# Nanobody replacements against the Chlamydia UPF0235 protein C10C_0451

Target, UPF0235 protein C10C_0451: MDNSWVLQVKVTPKARENKIMGFDGEILKVRVTEAPEKGRANDAVISLLAKTLSLPRRDVTLISGESSRNKKFLLPNKVQDIIFSWIKNA

Starting nanobody (numbered sequentially along the chain): QVQLVESGGGLVQAGGSLRLSCAVSGRTLSDSTMGWFRQAPGKEREFVAGISGRSGITYVADSAKGRFTISRDNAKNSVYLQMDSLKPEDTALYYCAAPGERSIFVYVGEESYAYWGQGTQVTVSS

The predicted pose of the binder on its target:
């Protein structure tokens, strides 16, 4: 079984672009153009993370915050070094 | 040398509460992820709850969500697991664990944790 870890994300919906903004502490700030309703922002965040991390979408699992700006995702360990480099550059 | 010592286990009736403690020595807790795992007889050890470094982001496994709360007291260099609404299926040996250096994320897999306590037994009677 693949080891996984938890990433907390703060999402700004209805933004001008889909963009990973960087870390505030241990929380990744993310902007998406989609509205929050009907899971559209959730889908946009999943797609953005998957694309940015070179993961299949099924490896980016929303585990909490379906209707909240503050969401938690389960990610495979193999992308941990990529994410850690974003903390150092923030 | 990093050492983890669990305490607070015991026998409790279903619906009851227990608070487990994990005293940490040899490492300053404030920048370190900590996790709680449990192992019931005949089963693999499973993740229960975790708390991240500085920000204190928590995650609780689905089997314990809404019933268990993880917290930390950096002044006492200790991590706690508050267990409410206990069920017989919560009966297990409970371990606290810490990953290797520079790990500030909550990991759900036991292989990401390098340091383990000896465990404290929780027994929930019906």
């Amino acid at each position: 079984m693949d080891n996984s870890w938890v990433l907390q994300v703060k999402v700004t919906p209805k933004a001008r672009e889909n963009k990973i903004m960087g870390f505030d502490g241990e929380i990744l700030k993310v902007r998406v153009t989609e509205a929050p309703e009907k899971g559209r922002a959730n889908d946009a965040v999943i797609s953005l993370l998957a694309k940015t991390l070179s993961l299949p979408r099924r490896d980016v699992t929303l585990i909490s915050g379906e209707s909240s700006r503050n969401k938690k995702f389960l990610l495979p360990n193999k992308v941990q070094d990529i994410i850690f480099s974003w903390i150092k550059n923030a | 040398q990093v050492q983890l010592v669990e305490s607070g286990g015991g026998l409790v009736q279903a619906g009851g509460s227990l608070r487990l403690s994990c005293a940490v020595s040899g490492r300053t807790l404030s920048d370190s992820t900590m996790g709680w795992f449990r192992q019931a007889p005949g089963k693999e050890r499973e993740f229960v709850a975790g708390i991240s470094g500085r920000s204190g982001i928590t995650y609780v496994a689905d089997s314990a969500k809404g019933r268990f709360t993880i917290s930390r007291d950096n002044a006492k260099n200790s991590v706690y697991l508050q267990m409410d609404s206990l069920k017989p299926e919560d009966t297990a040996l409970y371990y606290c664990a810490a990953p290797g250096e520079r790990s500030i994320f909550v990991y759900v897999g036991e292989e990401s944790y390098a340091y383990w306590g000896q465990g404290t037994q929780v027994t929930v009677s019906s």

The structures and effects described here come from computation, so they are plausible predictions that no experiment has checked.

## Mutant 1: V106I

V106I was predicted to leave binding about the same. The binder's V106, in CDR3, made a backbone-to-backbone hydrogen bond with V6 on a target strand and packed against that residue. Isoleucine did both, as expected of another β-branched hydrophobic residue suited to strand pairing. A backbone hydrogen bond from the binder's T58 to the target's K72 dropped out, with no evident net cost. The starting design remained the running best.

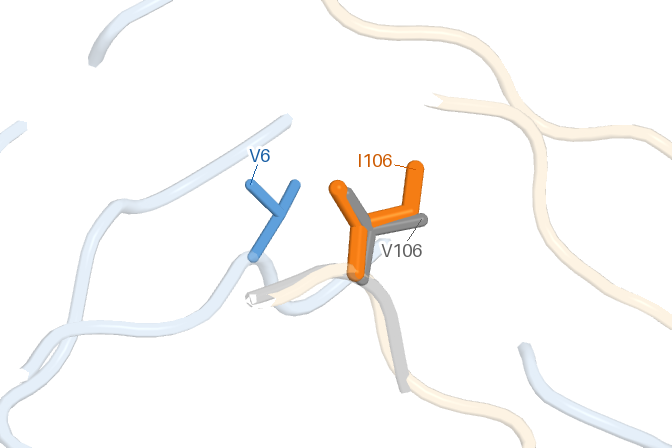
V106I beside the target's V6, with the old side chain in gray, the new one in orange and target residues in blue. Throughout, dashed lines are the polar contacts of just the one model drawn; only those that persist from model to model count as bonds in the text.

## Mutant 2: E111T

A boost in binding was predicted for E111T. The CDR3 glutamate had hydrogen-bonded to and packed against N3, near the target's N-terminus, whereas threonine only grazed it. Fewer contacts do not explain a gain, though removing a negative charge near the target's D2 may have helped. T111 was carried forward.

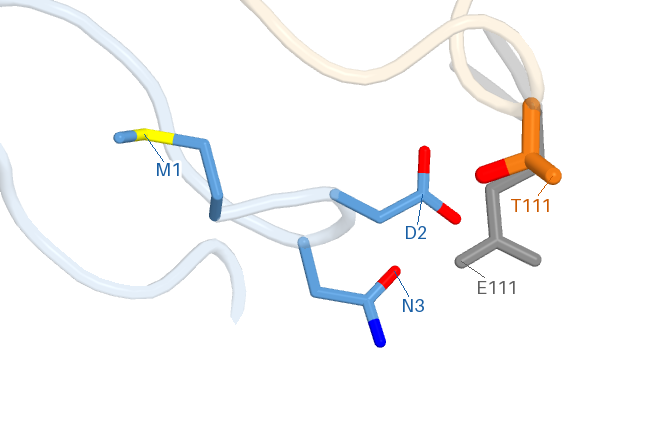
E111T with the target's M1, D2 and N3.

## Mutant 3: F105W and V106D

Together, F105W and V106D were predicted to diminish binding sharply. In CDR3, F105 had nestled against the target's hydrophobic W5, F84 and I87, while V106 paired with its V6. The mutant could not be placed reliably on the target. Tryptophan may have been too bulky, and aspartate is a poor strand former that would bring charge against a nonpolar side chain, but the two effects could not be separated. Neither replacement was kept.

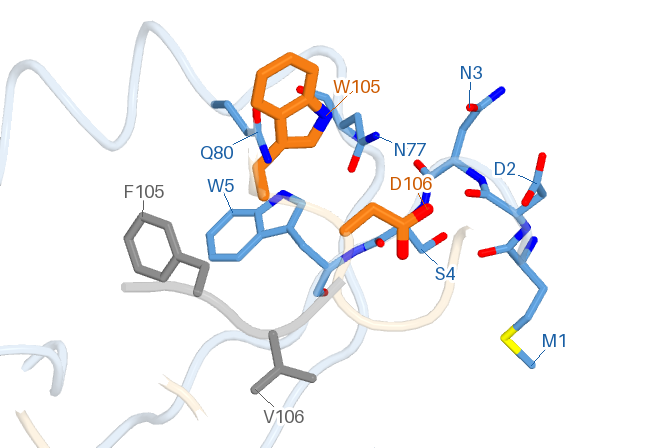
The F105W and V106D mutant laid onto the earlier design's pose, with target residues including S4, W5, N77 and Q80.

## Mutant 4: S55A

S55A made little difference to predicted binding. In the running best, this CDR2 serine packed against the target's loop residue E26 and hydrogen-bonded to it through both backbone and side chain. Alanine gave up only the side-chain bond, suggesting that the hydroxyl contributed little. Serine stayed.

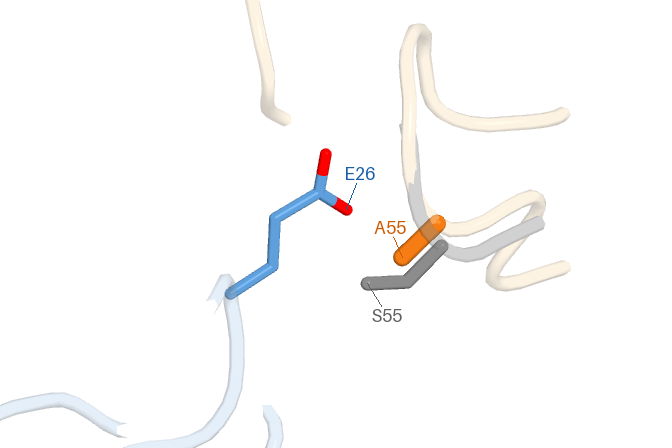
S55A next to the target's E26.

## Mutant 5: S52Y and F105Y

Predicted binding was greatly diminished by S52Y with F105Y. The small CDR2 residue S52 had hydrogen-bonded to the target's E26, and F105 had occupied the patch formed by W5, F84 and I87. No dependable binding mode emerged for the mutant, so its contacts were unknown. A ring at 52 could have crowded the interface, or a hydroxyl at 105 could have been buried without a partner. Both replacements were discarded.

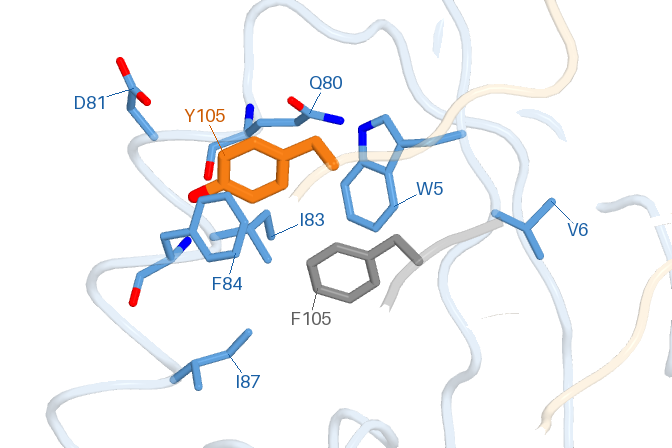
F105Y, with the mutant laid onto the earlier design's pose, among target residues including W5, I83, F84 and I87.

## Mutant 6: V108Q

V108Q was predicted to diminish binding severely. The CDR3 valine had extended the strand pairing through a backbone hydrogen bond with the target's S4, and had packed against S4 and L74. With glutamine, the position of the nanobody became uncertain. A long polar side chain was probably a poor substitute for a compact one that both favored a strand and covered a leucine. V108 was retained.

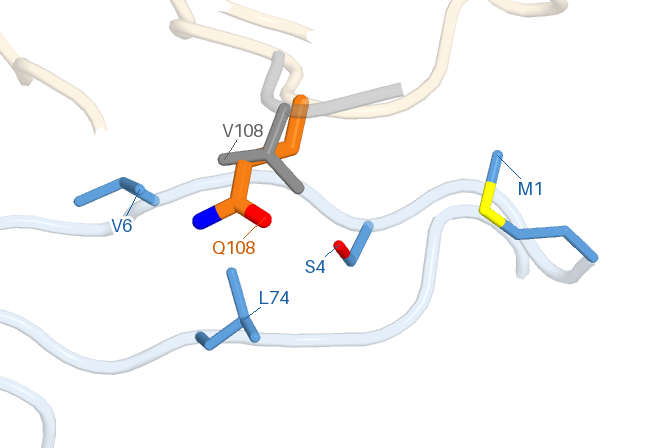
V108Q with the target's M1, S4, V6 and L74.

## Mutant 7: Y107F

Y107F diminished predicted binding. The CDR3 tyrosine had packed against the target's W5 and the helix residue Q80, and had also hydrogen-bonded to Q80. Phenylalanine preserved the packing but lost the bond. Since the two differ only by a hydroxyl, that polar link appeared to be useful, and tyrosine was kept.

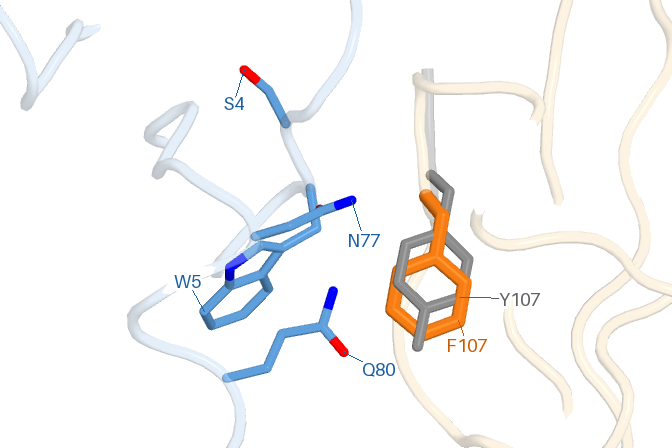
Y107F with the target's S4, W5, N77 and Q80.

## Mutant 8: I104L

I104L was predicted to boost binding. Isoleucine at this CDR3 position had rested against the target's E26, whereas leucine packed against F84 on the helix. Moving the branch one carbon farther from the backbone apparently let the side chain reach an aromatic partner, a better match for a hydrocarbon. L104 joined T111 in the running best.

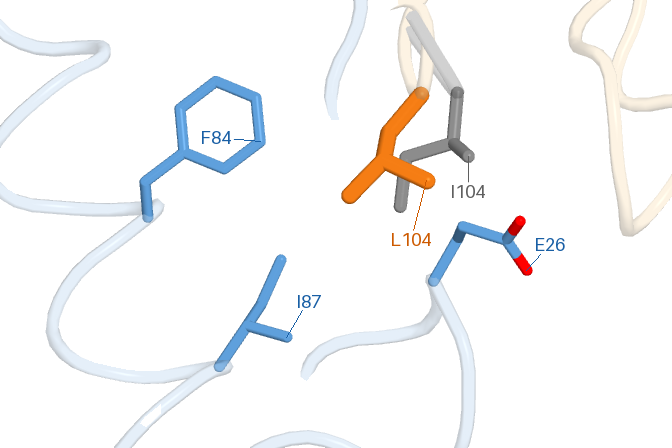
I104L with the target's E26, F84 and I87.

## Mutant 9: S112N

The prediction for S112N was a boost in binding. Serine and asparagine both hydrogen-bonded from CDR3 to the target's helix residue N77, so the local contacts offered no clear explanation. Elsewhere, the binder's R102 began to pack against the target's D81, which may have reflected a small adjustment of the loop. N112 was carried forward.

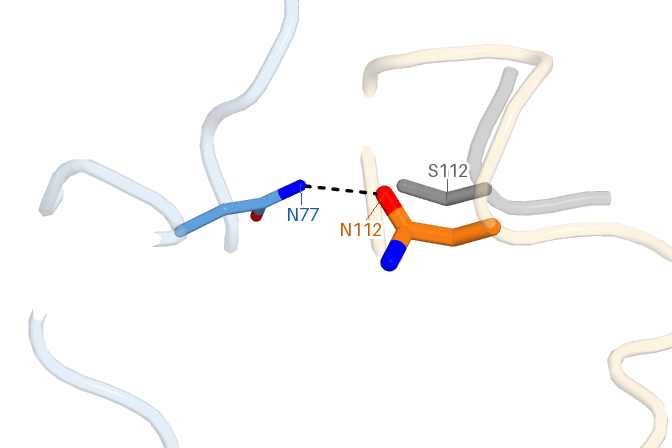
S112N beside the target's N77.

## Mutant 10: Y107F

Y107F, now in a design carrying L104 and N112, was predicted to diminish binding substantially. Again the ring stayed against the target's W5 and Q80 but lost its hydrogen bond to Q80. This time the binder's R102 also lost its packing and salt bridge with the target's D81, and the binder's R54 lost its backbone bond to E26. A new backbone bond between the binder's G109 and the target's D2 did not compensate. The hydroxyl seemed to help hold the wider interface in place, and Y107 stayed.

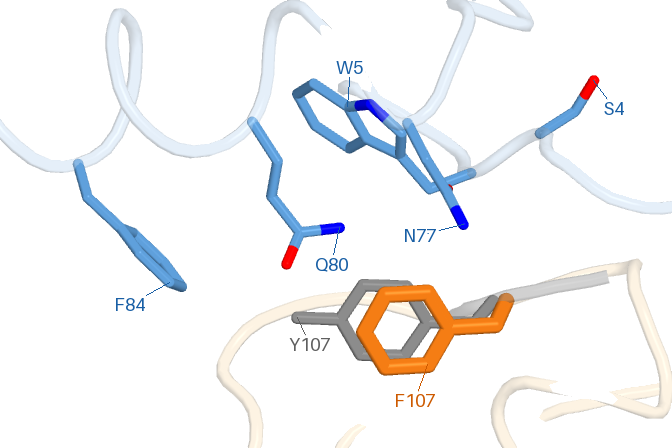
Y107F with the target's S4, W5, N77, Q80 and F84.

## Mutant 11: R54K and N112S

Combining R54K with N112S was predicted to boost binding. In CDR2, lysine kept the backbone hydrogen bond to the target's E26 but lacked the salt bridge that arginine had made. The restored S112 bonded to the target's N77, just as asparagine had. These contacts did not account for the gain. The new design differed from mutant 8 only by R54K and had overtaken it, which pointed to lysine being helpful, at least alongside S112. Both replacements entered the running best.

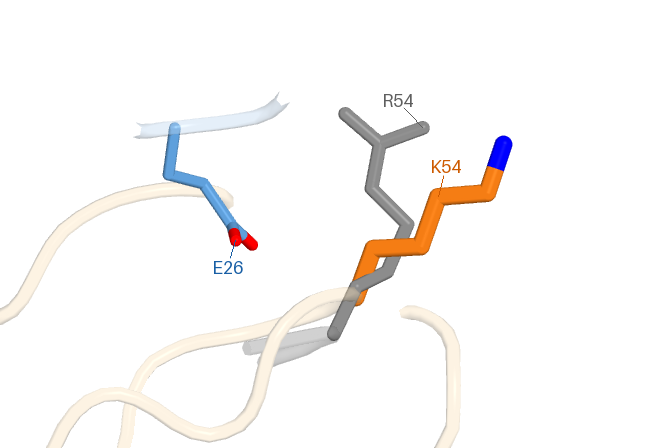
R54K next to the target's E26.

## Mutant 12: Y107K

A large drop in binding was predicted for Y107K. Lysine could still hydrogen-bond to the target's Q80, but the ring's packing against W5 and Q80 was gone. The binder's R102 also lost its contacts with the target's D81 and F84. Taken with the phenylalanine mutants, this suggested that position 107 needed both a ring and a polar tip. Lysine was not adopted.

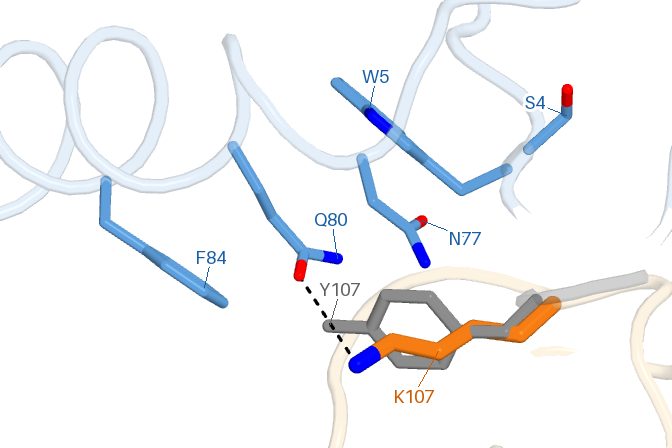
Y107K among the target's S4, W5, N77, Q80 and F84.

## Mutant 13: T111A

With T111A, predicted binding was essentially unchanged. Threonine hydrogen-bonded to the target's N3 in the current running best, while alanine made only glancing contact. That bond therefore seemed dispensable, and the earlier gain at 111 probably owed more to removing glutamate than to anything specific about threonine. T111 remained.

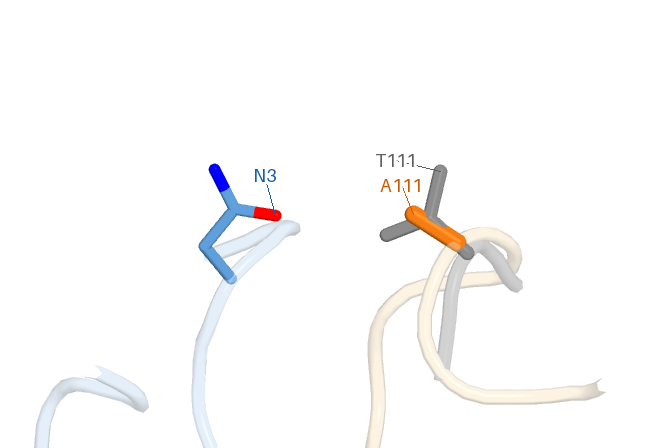
T111A beside the target's N3.

## Mutant 14: Y107L

Y107L was predicted to diminish binding drastically, and no convincing arrangement of the complex was found. Leucine lacks both the flat ring that had lain against the target's W5 and the hydroxyl that had reached Q80. Hydrophobicity alone was apparently insufficient, so tyrosine was again retained.

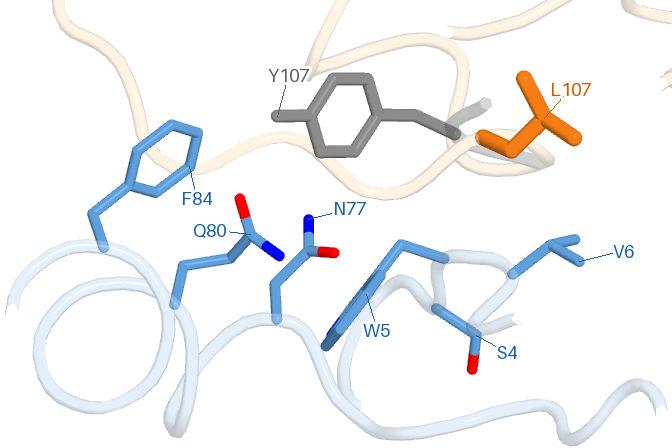
The Y107L mutant laid onto the earlier design's pose, with target residues including W5, Q80 and F84.

## Mutant 15: L104P

L104P greatly diminished predicted binding. Proline touched the target's E26 and F84, as leucine did in the running best, but the nearby binder residue R102 lost its salt bridge to D81 and its packing against D81 and F84. Proline restricts the backbone and has no amide hydrogen, so it may have bent CDR3 enough to displace the arginine. L104 was kept.

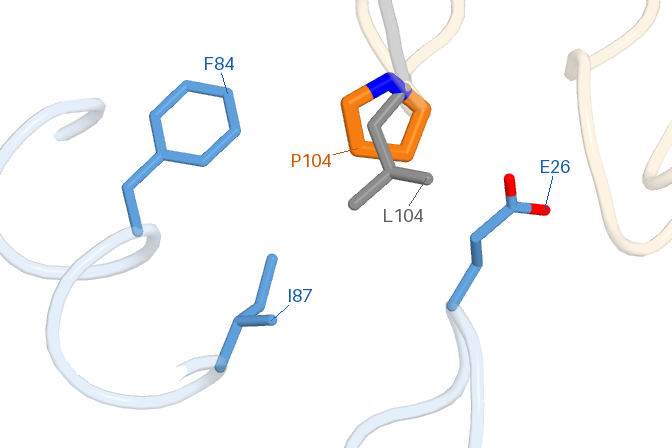
L104P with the target's E26, F84 and I87.

## Mutant 16: R102L

Binding was predicted to be much diminished by R102L. The CDR3 arginine had packed along the target's D81 and F84 and formed a salt bridge with D81. Leucine made no consistent contact with the target, and the binder's F105 lost its packing against the target's F23. Arginine's reach and positive charge probably both mattered on this helix, and it stayed.

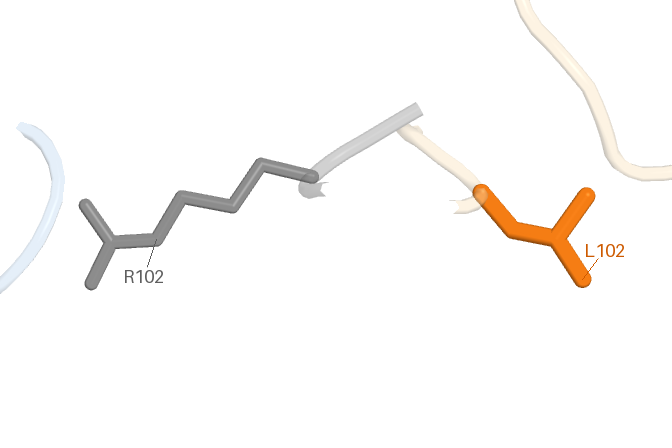
R102L, with the old binder laid onto the new pose and no target residue close enough to be drawn.

## Mutant 17: I57V and S112A

The pair I57V and S112A was predicted to diminish binding markedly. In CDR2, I57 had packed against the target's Q8 and E26, while the shorter valine touched Q8 and K72. In CDR3, A112 lost the hydrogen bond to the target's N77 and only brushed N3. The binder's R102 also stopped packing against D81. Either replacement could have been responsible, and neither was kept.

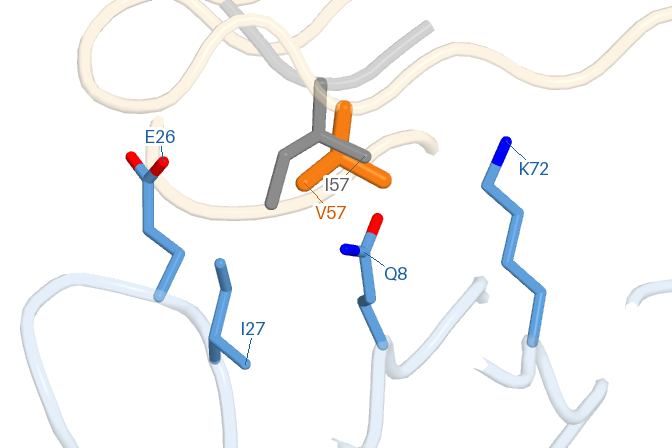
I57V with the target's Q8, E26, I27 and K72.

## Mutant 18: I57S

On its own, I57S was predicted to diminish binding steeply. Serine exchanged isoleucine's packing against the target's Q8 and E26 for hydrogen bonds to Q8 and K72, and the binder's R102 lost its hold on D81 and F84. Although the neighboring target residues were polar, their hydrocarbon stems seemed to favor a sizeable nonpolar partner. The running best was unchanged.

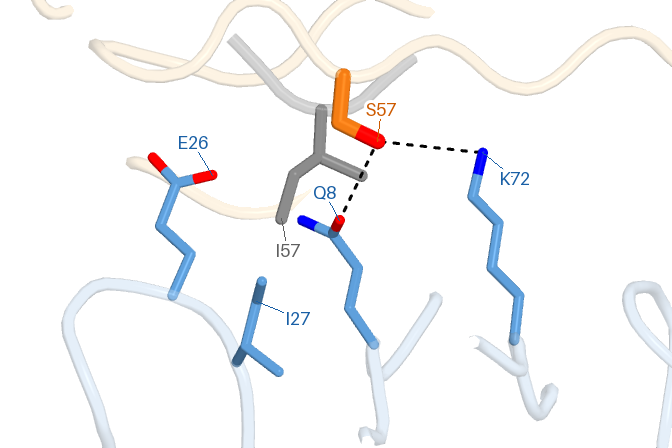
I57S with the target's Q8, E26, I27 and K72.

## The best design and what this target wants

Mutant 11 was the best design overall, differing from the start by R54K, I104L and E111T. Its interface was modelled with confidence, and it was predicted to bind far better than the starting nanobody.

Final sequence: QVQLVESGGGLVQAGGSLRLSCAVSGRTLSDSTMGWFRQAPGKEREFVAGISGKSGITYVADSAKGRFTISRDNAKNSVYLQMDSLKPEDTALYYCAAPGERSLFVYVGETSYAYWGQGTQVTVSS

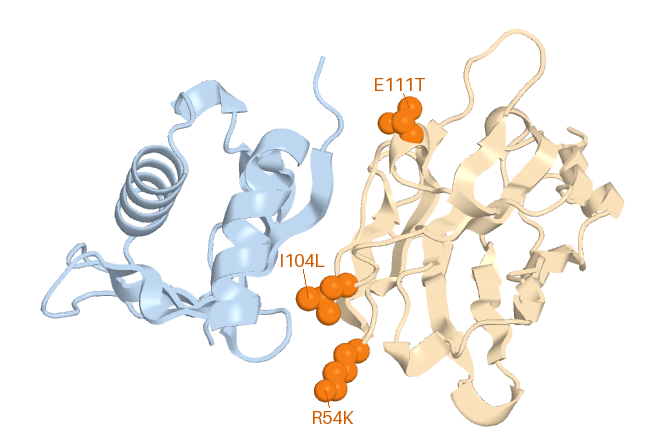
The final complex, with the target in pale blue, the binder in pale orange and the side chains that differ from the start as orange spheres.

The predictions favored a CDR3 that paired with the target's strand at S4 and V6, using β-branched hydrophobic residues: valine or isoleucine at 106 and valine at 108. Between them, position 107 called for tyrosine, with its ring against W5 and its hydroxyl bonded to Q80. The binder's F105 filled the hydrophobic patch around W5, F23, I83, F84 and I87, although it was never replaced alone. Leucine at 104 and arginine at 102 were preferred along the target's helix, covering F84 and pairing with D81.

Around this core, the predictions favored isoleucine at binder position 57, lysine at 54 and a small neutral residue at 111. Serine or asparagine at 112 supplied a bond to the target's N77, and CDR2 held the target's E26 through backbone bonds, with the S55 hydroxyl optional. They argued against proline at 104, glutamine at 108, glutamate at 111, serine at 57, leucine at 102, and any replacement at 107 that gave up the ring or the hydroxyl.